User: The target is the ribonuclease VapC from Actinomycetes.

Target sequence: MIVLDPSVALAALTGHTRARHAIVDRRLLAPAHIDVELTHALRGLTLGGHIGPTDAHRILDIWRSLAIDRLPLQPLLPRIWELRDNLTGYDAAFVAAAEAHGVPLVTADKKLAAATGPRCAIHLIPS

Starting nanobody, numbered sequentially: EVQLVESGGGLVQPGGSLRLSCAASGYTSSIFVTGWYRQAPGKGREFVAAIFFFGLTRYADSVKGRFTISRDNSKNTVYLQMNSLRAEDTAVYYCAAVKFGDYDSSYWGQGTQVTVSS

Predicted starting complex, target first:
Amino acid sequence: MIVLDPSVALAALTGHTRARHAIVDRRLLAPAHIDVELTHALRGLTLGGHIGPTDAHRILDIWRSLAIDRLPLQPLLPRIWELRDNLTGYDAAFVAAAEAHGVPLVTADKKLAAATGPRCAIHLIPS
Amino acid sequence: EVQLVESGGGLVQPGGSLRLSCAASGYTSSIFVTGWYRQAPGKGREFVAAIFFFGLTRYADSVKGRFTISRDNSKNTVYLQMNSLRAEDTAVYYCAAVKFGDYDSSYWGQGTQVTVSS
């Protein structure tokens, strides 16, 4: 059982084989805001021309079909606030979720993987 | 932050080749995707090619089979090999990078001119 963040989700959905392998046959958890974070990232990549609109639609369809347990944010807020000096609230939510469930956070973002303050294991997906 | 510098543009005859370079400096490990874009006089900027941090490449239909994007991580440089150049490839070519966690903001180079003419 793992918590995934938007960076590993986006990497897997845009074709990163090791990211896909990291989430296959795993029970996936994420704080509920991941859906908006992923959609916003796809918007930015599409408007910037880095992916095509047809590919972005396909990625969203795949994402909607994935079995992911979405976690409510309200119980996580005290821990998100504690992490405010080290992480954005958006990133801290993924850390707080992983800590609360006693599971690793999986990310492709080196900055998040190197952050101080988290009390969970953080697994970085290599390029 | 990330800084990008393009080079390798110039004047070339139709059917010729050029290789563009995009040298990155700063916090280059934070780059999610790097792309090449071009803008001809009086036209909007258009996508040419992209390479993701994990190596996947994408191309505009107009350049598939003629252009190749690649990356040398030891030099923090992304290349655009342009073969079988045509007059309609004449443009200023820009590279741009997007960072992890900041996907709707891009870091842009200053551009390099490519001119294809007899």

All structures and binding changes here are predictions, not measurements.

What's the binding outcome of changing the binder's Phe54 to Tyr?

Reply: A predicted improvement. This CDR2 ring already lies against the target's Thr14, Gly15 and His16. Tyrosine adds hydrogen bonds to Thr14 and the Gly15 backbone and reaches Ser127, which probably outweighs the binder's Phe52 losing contact with target Ile51. Tyr54 enters the parent sequence.

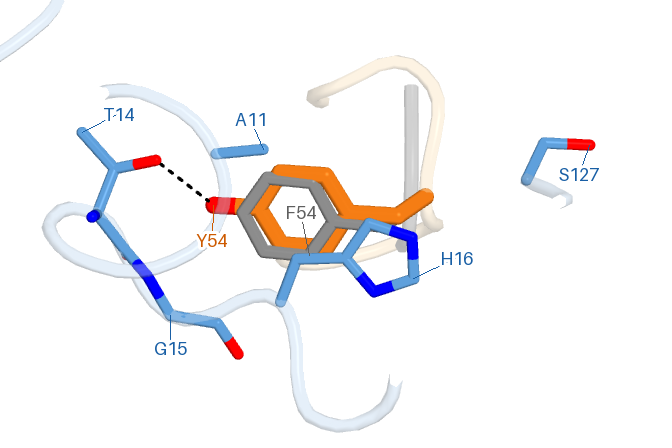
Phe54 to Tyr, with the old side chain gray, the new one orange, and target residues including Thr14, Gly15 and His16 blue. These views use one predicted model apiece and draw its polar contacts as dashes; a bond that most other predictions lack is treated as absent in the text.

User: Could Phe32 to Val, together with Phe52 to Ser, give the binder a tighter hold?

Reply: No, a far looser one is predicted, with no reliable bound structure. Phe32 in CDR1 covers the target's Leu10 and Leu45, while Phe52 in CDR2 meets its Thr14. Removing both rings probably sacrifices much nonpolar packing, though neither change can be blamed individually.

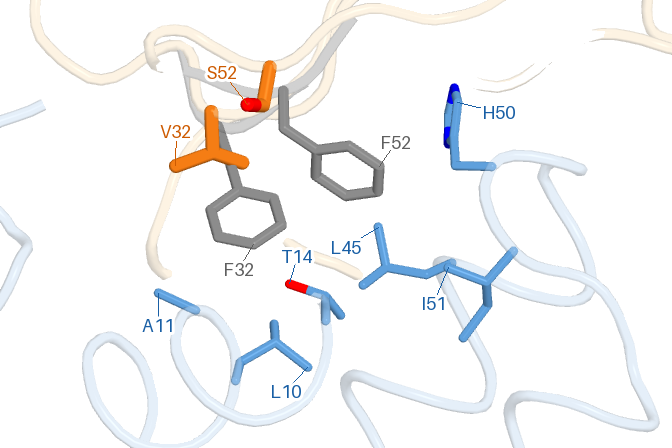
Phe32 to Val and Phe52 to Ser, overlaid on the parent pose near target Leu10, Thr14 and Leu45.

User: Would Ser29 to Gly with Tyr54 to Leu likely compromise the hold?

Reply: Unlikely; it is predicted to tighten. Position 29 in CDR1 only grazes the target's Lys110 either way. Leucine gives up tyrosine's hydrogen bonds and settles against the target's nonpolar Ala11. Nearby contacts rearrange, with the binder's Ser30 gaining a hydrogen bond to the target's Ala108 backbone. The credit cannot be divided, and both changes carry forward.

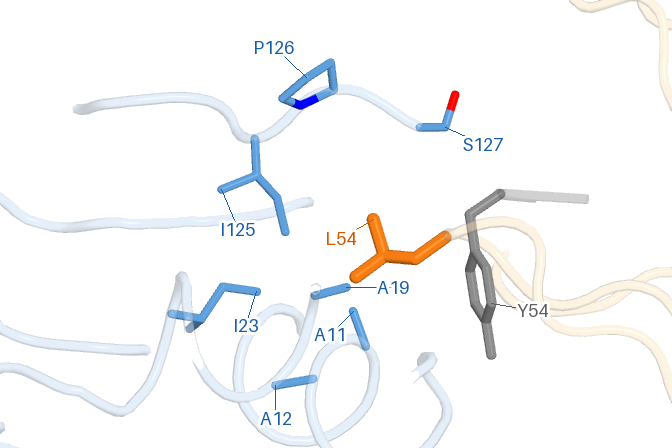
Tyr54 to Leu, near target Ala11, Ala12 and Ala19.

User: What's the binding outcome of Tyr103 to Arg?

Reply: A large predicted reduction, leaving no dependable pose. This CDR3 ring rests on the target's Leu10, Ala41 and Leu45, a hydrophobic patch that is probably a poor home for a positive charge.

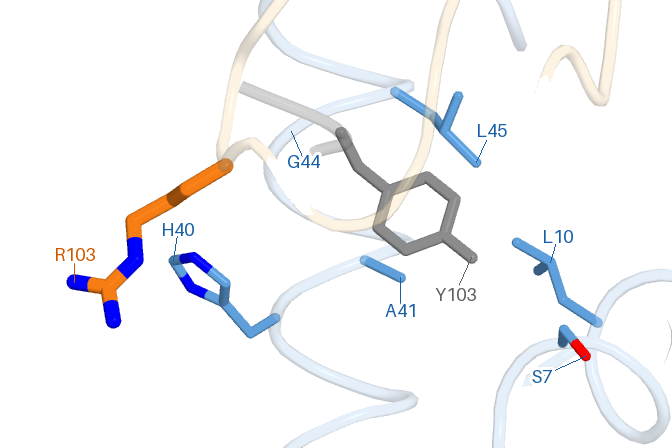
Tyr103 to Arg, overlaid on the parent pose beside target Leu10, Ala41 and Leu45.

User: Could Leu54 to Asn strengthen the hold?

Reply: No, the predicted hold is much looser and the binder's placement uncertain. Asparagine is close to leucine in size but puts a polar amide where leucine meets the target's Ala11. Since phenylalanine and tyrosine also work here, hydrophobic surface seems to be the shared requirement.

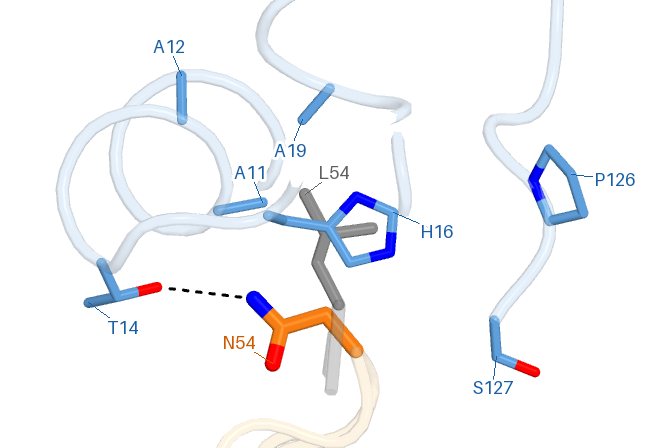
Leu54 to Asn, near target Ala11, Thr14 and His16.

User: Would Ala96 to His likely weaken it?

Reply: Yes, severely, with no convincing complex predicted. Ala96, at the base of CDR3, just brushes the target's His50. That faint contact explains little, but a ring may not fit where a methyl group does.

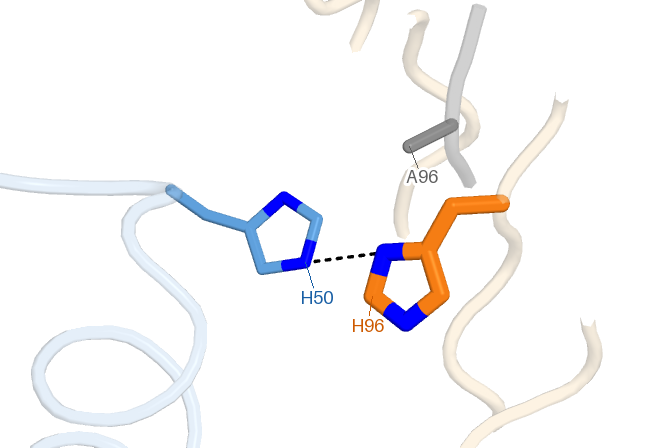
Ala96 to His, near target His50.

User: How does Ser30 to His affect binding?

Reply: No meaningful shift is predicted. Histidine preserves this CDR1 position's hydrogen bond to the target's Ala108 backbone and adds packing against its Lys110 and Leu124. The extra contacts bring no clear benefit, so Ser30 stays.

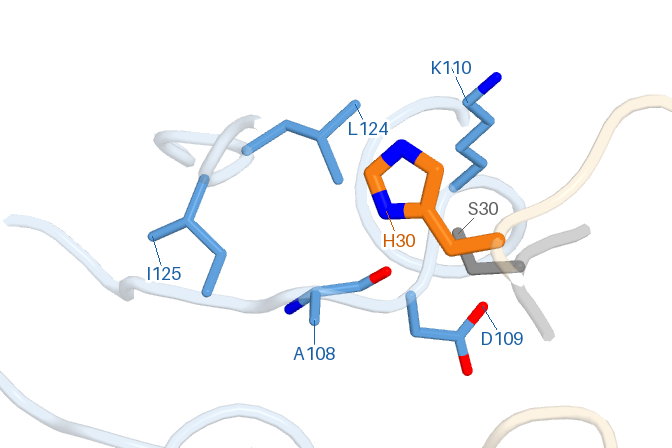
Ser30 to His, beside target Ala108, Lys110 and Leu124.

User: Could Phe53 to Met tighten the hold?

Reply: No, this mutant is predicted to hold far more loosely, without a trustworthy pose. The CDR2 ring lies against the target's Ala108 and its C-terminal Ile125, Pro126 and Ser127. Methionine is also hydrophobic, which suggests that the ring's broad, rigid shape matters.

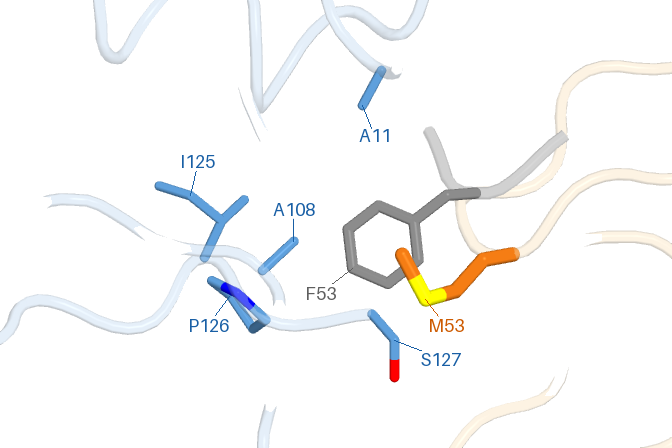
Phe53 to Met, near target Ala108, Ile125, Pro126 and Ser127.

User: Would Phe100 to Met likely compromise the hold?

Reply: Unlikely; the prediction is a tighter hold. This CDR3 position keeps the target's Ser7 and Ala108 and regains Asp109, a contact present in the starting design. The binder's Ser30 also gains a hydrogen bond to the target's Lys110 backbone, and its Val33 returns to target His50. A flexible chain may fit this partly polar site more easily than a ring. Met100 joins the parent sequence.

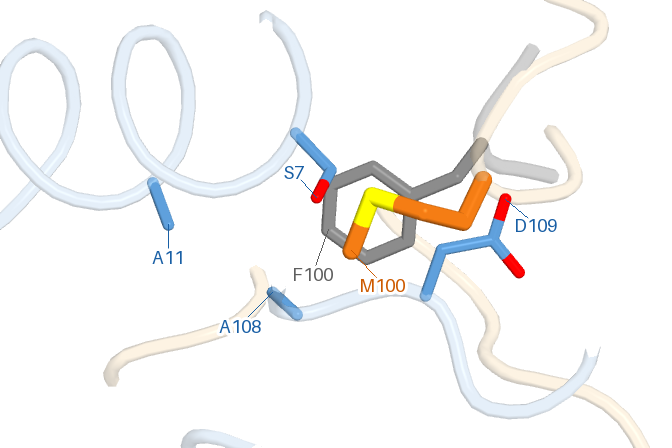
Phe100 to Met, beside target Ser7, Ala108 and Asp109.

User: What's the binding outcome of Tyr103 to Trp?

Reply: Essentially no predicted shift. Tryptophan still covers the target's Leu10 and Ala41, though it loses Leu45. The patch appears to accept either aromatic ring, and Tyr103 remains.

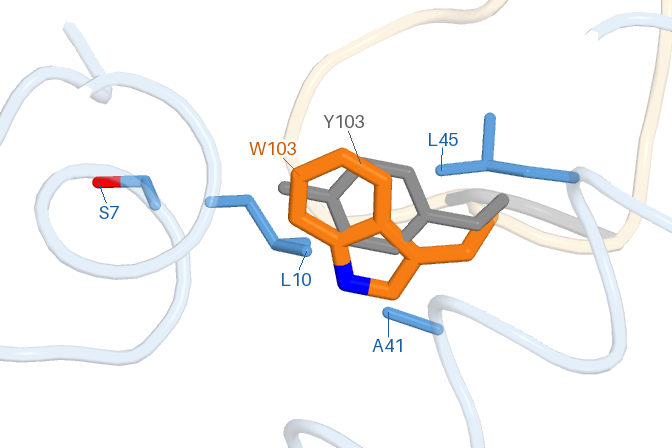
Tyr103 to Trp, near target Leu10, Ala41 and Leu45.

User: Could Asp104 to Glu give a tighter hold?

Reply: No, the predicted hold stays similar. Asp104 in CDR3 forms a hydrogen bond with the target's His40 and a salt bridge with its Arg43. The longer glutamate loses the bridge but keeps the hydrogen bond and packs against His40, perhaps an even trade. Asp104 stays.

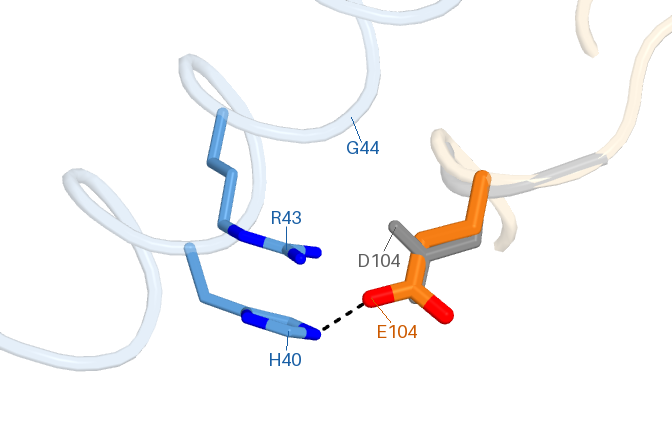
Asp104 to Glu, beside target His40 and Arg43.

User: Would Val98 to Leu likely loosen the hold?

Reply: Yes, the predicted loss is large. Both side chains at this CDR3 position touch the target's Leu45 and His50, so the contacts don't explain it. Valine's compact shape may simply fit better.

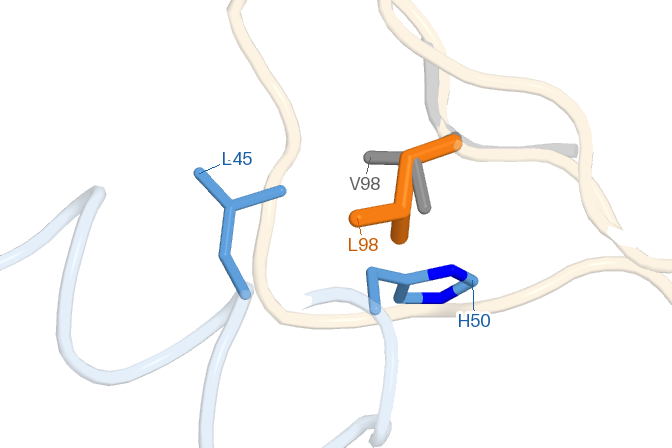
Val98 to Leu, against target Leu45 and His50.

User: What does Phe53 to Asp do to binding?

Reply: It brings a large predicted reduction, and no credible pose emerges. In the current parent sequence, the ring contacts the target's Ala11 as well as Ala108 and the C-terminal residues. A short, charged side chain probably cannot cover that mostly nonpolar surface.

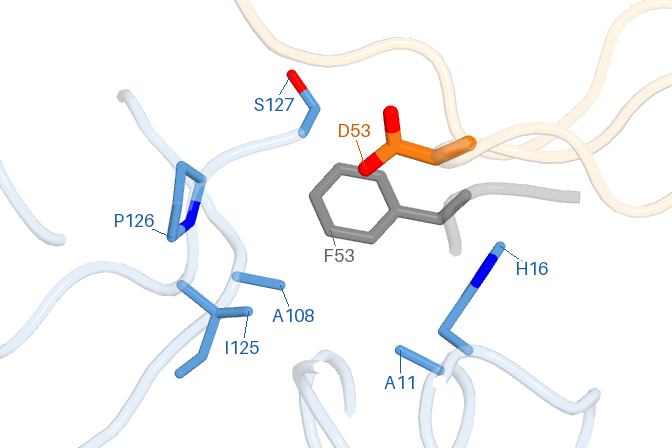
Phe53 to Asp, near target Ala11, Ala108, Ile125 and Pro126.

User: Could Val98 to Met improve the hold?

Reply: No, a looser hold is predicted, though less drastically than with leucine. Methionine keeps the target's Leu45 and His50 and reaches Gly44, but the binder's Ser30 loses its hydrogen bond to target Lys110. Extra bulk may nudge the binder aside, with methionine's flexibility softening the cost.

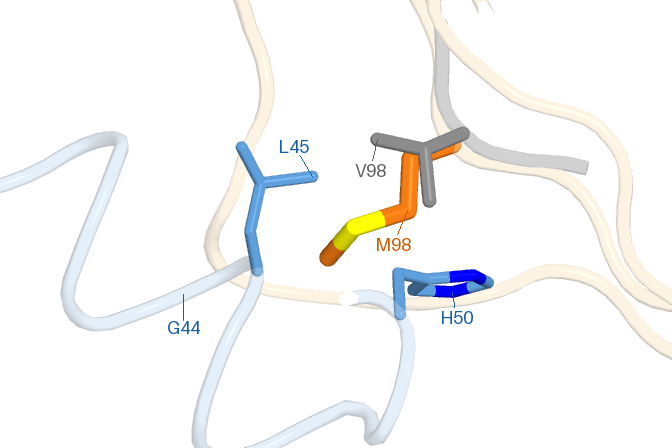
Val98 to Met, beside target Gly44, Leu45 and His50.

User: Would Ser105 to Ile likely compromise the hold?

Reply: Yes, heavily; the prediction finds no reliable bound arrangement. Ser105 has no lasting contact with the target, so no lost interaction accounts for this. A bulky, branched residue might disturb the shape of CDR3.

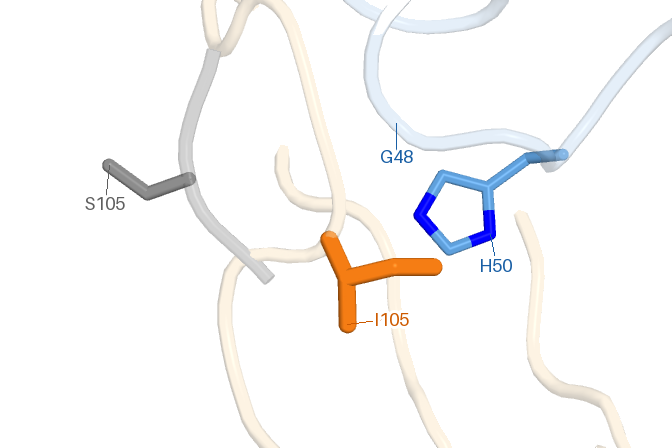
Ser105 to Ile, overlaid on the parent pose near target Gly48 and His50.

User: What's the binding outcome of Phe32 to Ile?

Reply: A steep predicted reduction, with the pose left unresolved. Phe32 now spans the target's Leu10, Thr14 and Leu45. Isoleucine is nonpolar but probably lacks the reach to bridge them. Unlike the earlier double mutant, this isolates the importance of Phe32.

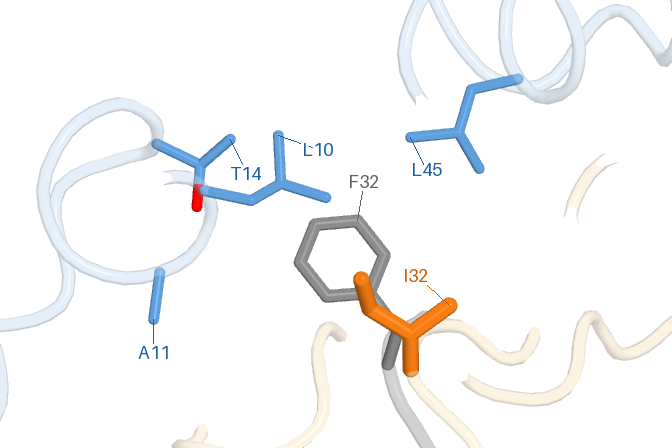
Phe32 to Ile, near target Leu10, Thr14 and Leu45.

User: Could Ser30 to Thr tighten the hold?

Reply: No, a much looser hold is expected. Serine hydrogen-bonds to the target's backbone at Ala108 and Lys110, whereas threonine only skims those residues. The larger histidine is tolerated in an earlier parent sequence, so branching near the backbone is a likelier problem than size.

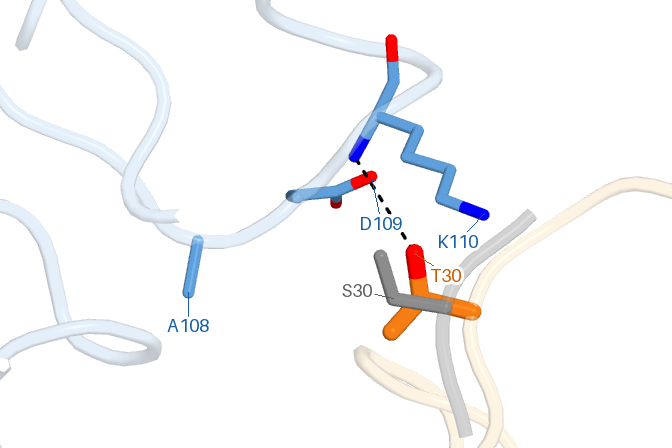
Ser30 to Thr, beside target Ala108 and Lys110.

User: Would Phe53 to Gln likely compromise the hold?

Reply: Yes, greatly, according to the prediction. Glutamine loses the ring's packing and makes only glancing contact with the target's Ala108 and Ser127. The binder's Phe32 and Phe52 also leave target Thr14, and Ser30 loses its bond to target Ala108, despite new contacts between Leu54 and target His16. The ring seems to help position both CDR1 and CDR2.

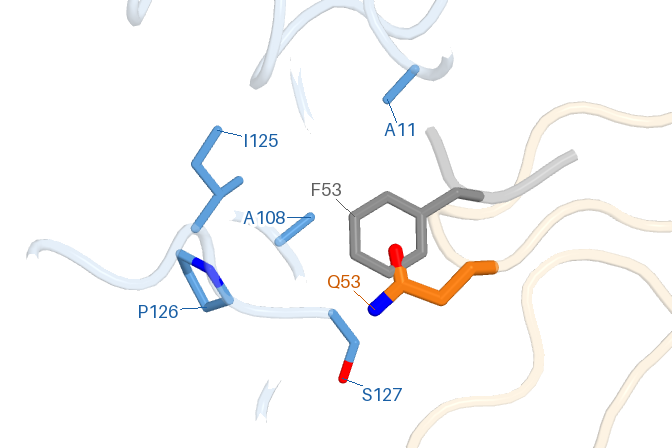
Phe53 to Gln, near target Ala11, Ala108 and Ser127.

User: Which design comes out best, and what does this target want from a binder?

Reply: The best carries Ser29 to Gly, Phe54 to Leu and Phe100 to Met. It is predicted to bind far better than the starting nanobody, with a confidently modelled interface.

Final sequence: EVQLVESGGGLVQPGGSLRLSCAASGYTGSIFVTGWYRQAPGKGREFVAAIFFLGLTRYADSVKGRFTISRDNSKNTVYLQMNSLRAEDTAVYYCAAVKMGDYDSSYWGQGTQVTVSS

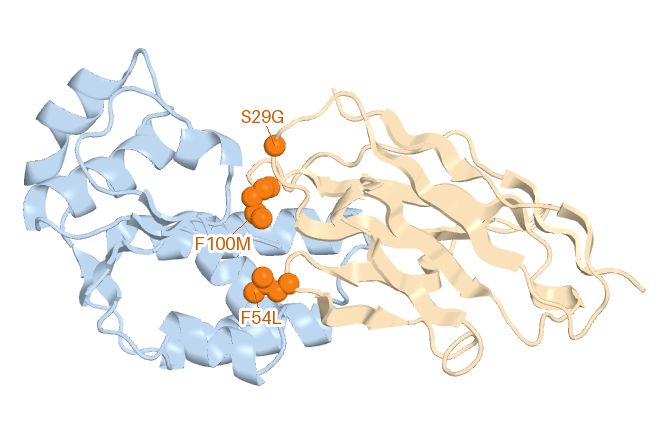
The final complex, with the target pale blue, the binder pale orange and side chains that differ from the start as orange spheres.

The predictions favor aromatic rings at three binder positions: Phe32 across the target's Leu10, Thr14 and Leu45; Phe53 between its Ala11, Ala108 and C-terminus; and Tyr or Trp at 103 over its Leu10 and Ala41. They also favor compact Val98 against target Leu45 and His50, flexible Met100 by target Ser7 and Asp109, and hydrophobic surface at 54, best as leucine paired with Gly29.

Among polar contacts, they favor a residue at 30 that can hydrogen-bond to the target's Ala108 backbone, and Asp or Glu at 104 facing its His40. The binder's Tyr37 and Arg58 also bond to target His50 and Asp55 respectively, though no mutant tests them.

The changes predicted to weaken binding, and so to avoid, are nonaromatic replacements at 32, 53 or 103, asparagine at 54, threonine at 30, and extra bulk at 96, 98 or 105.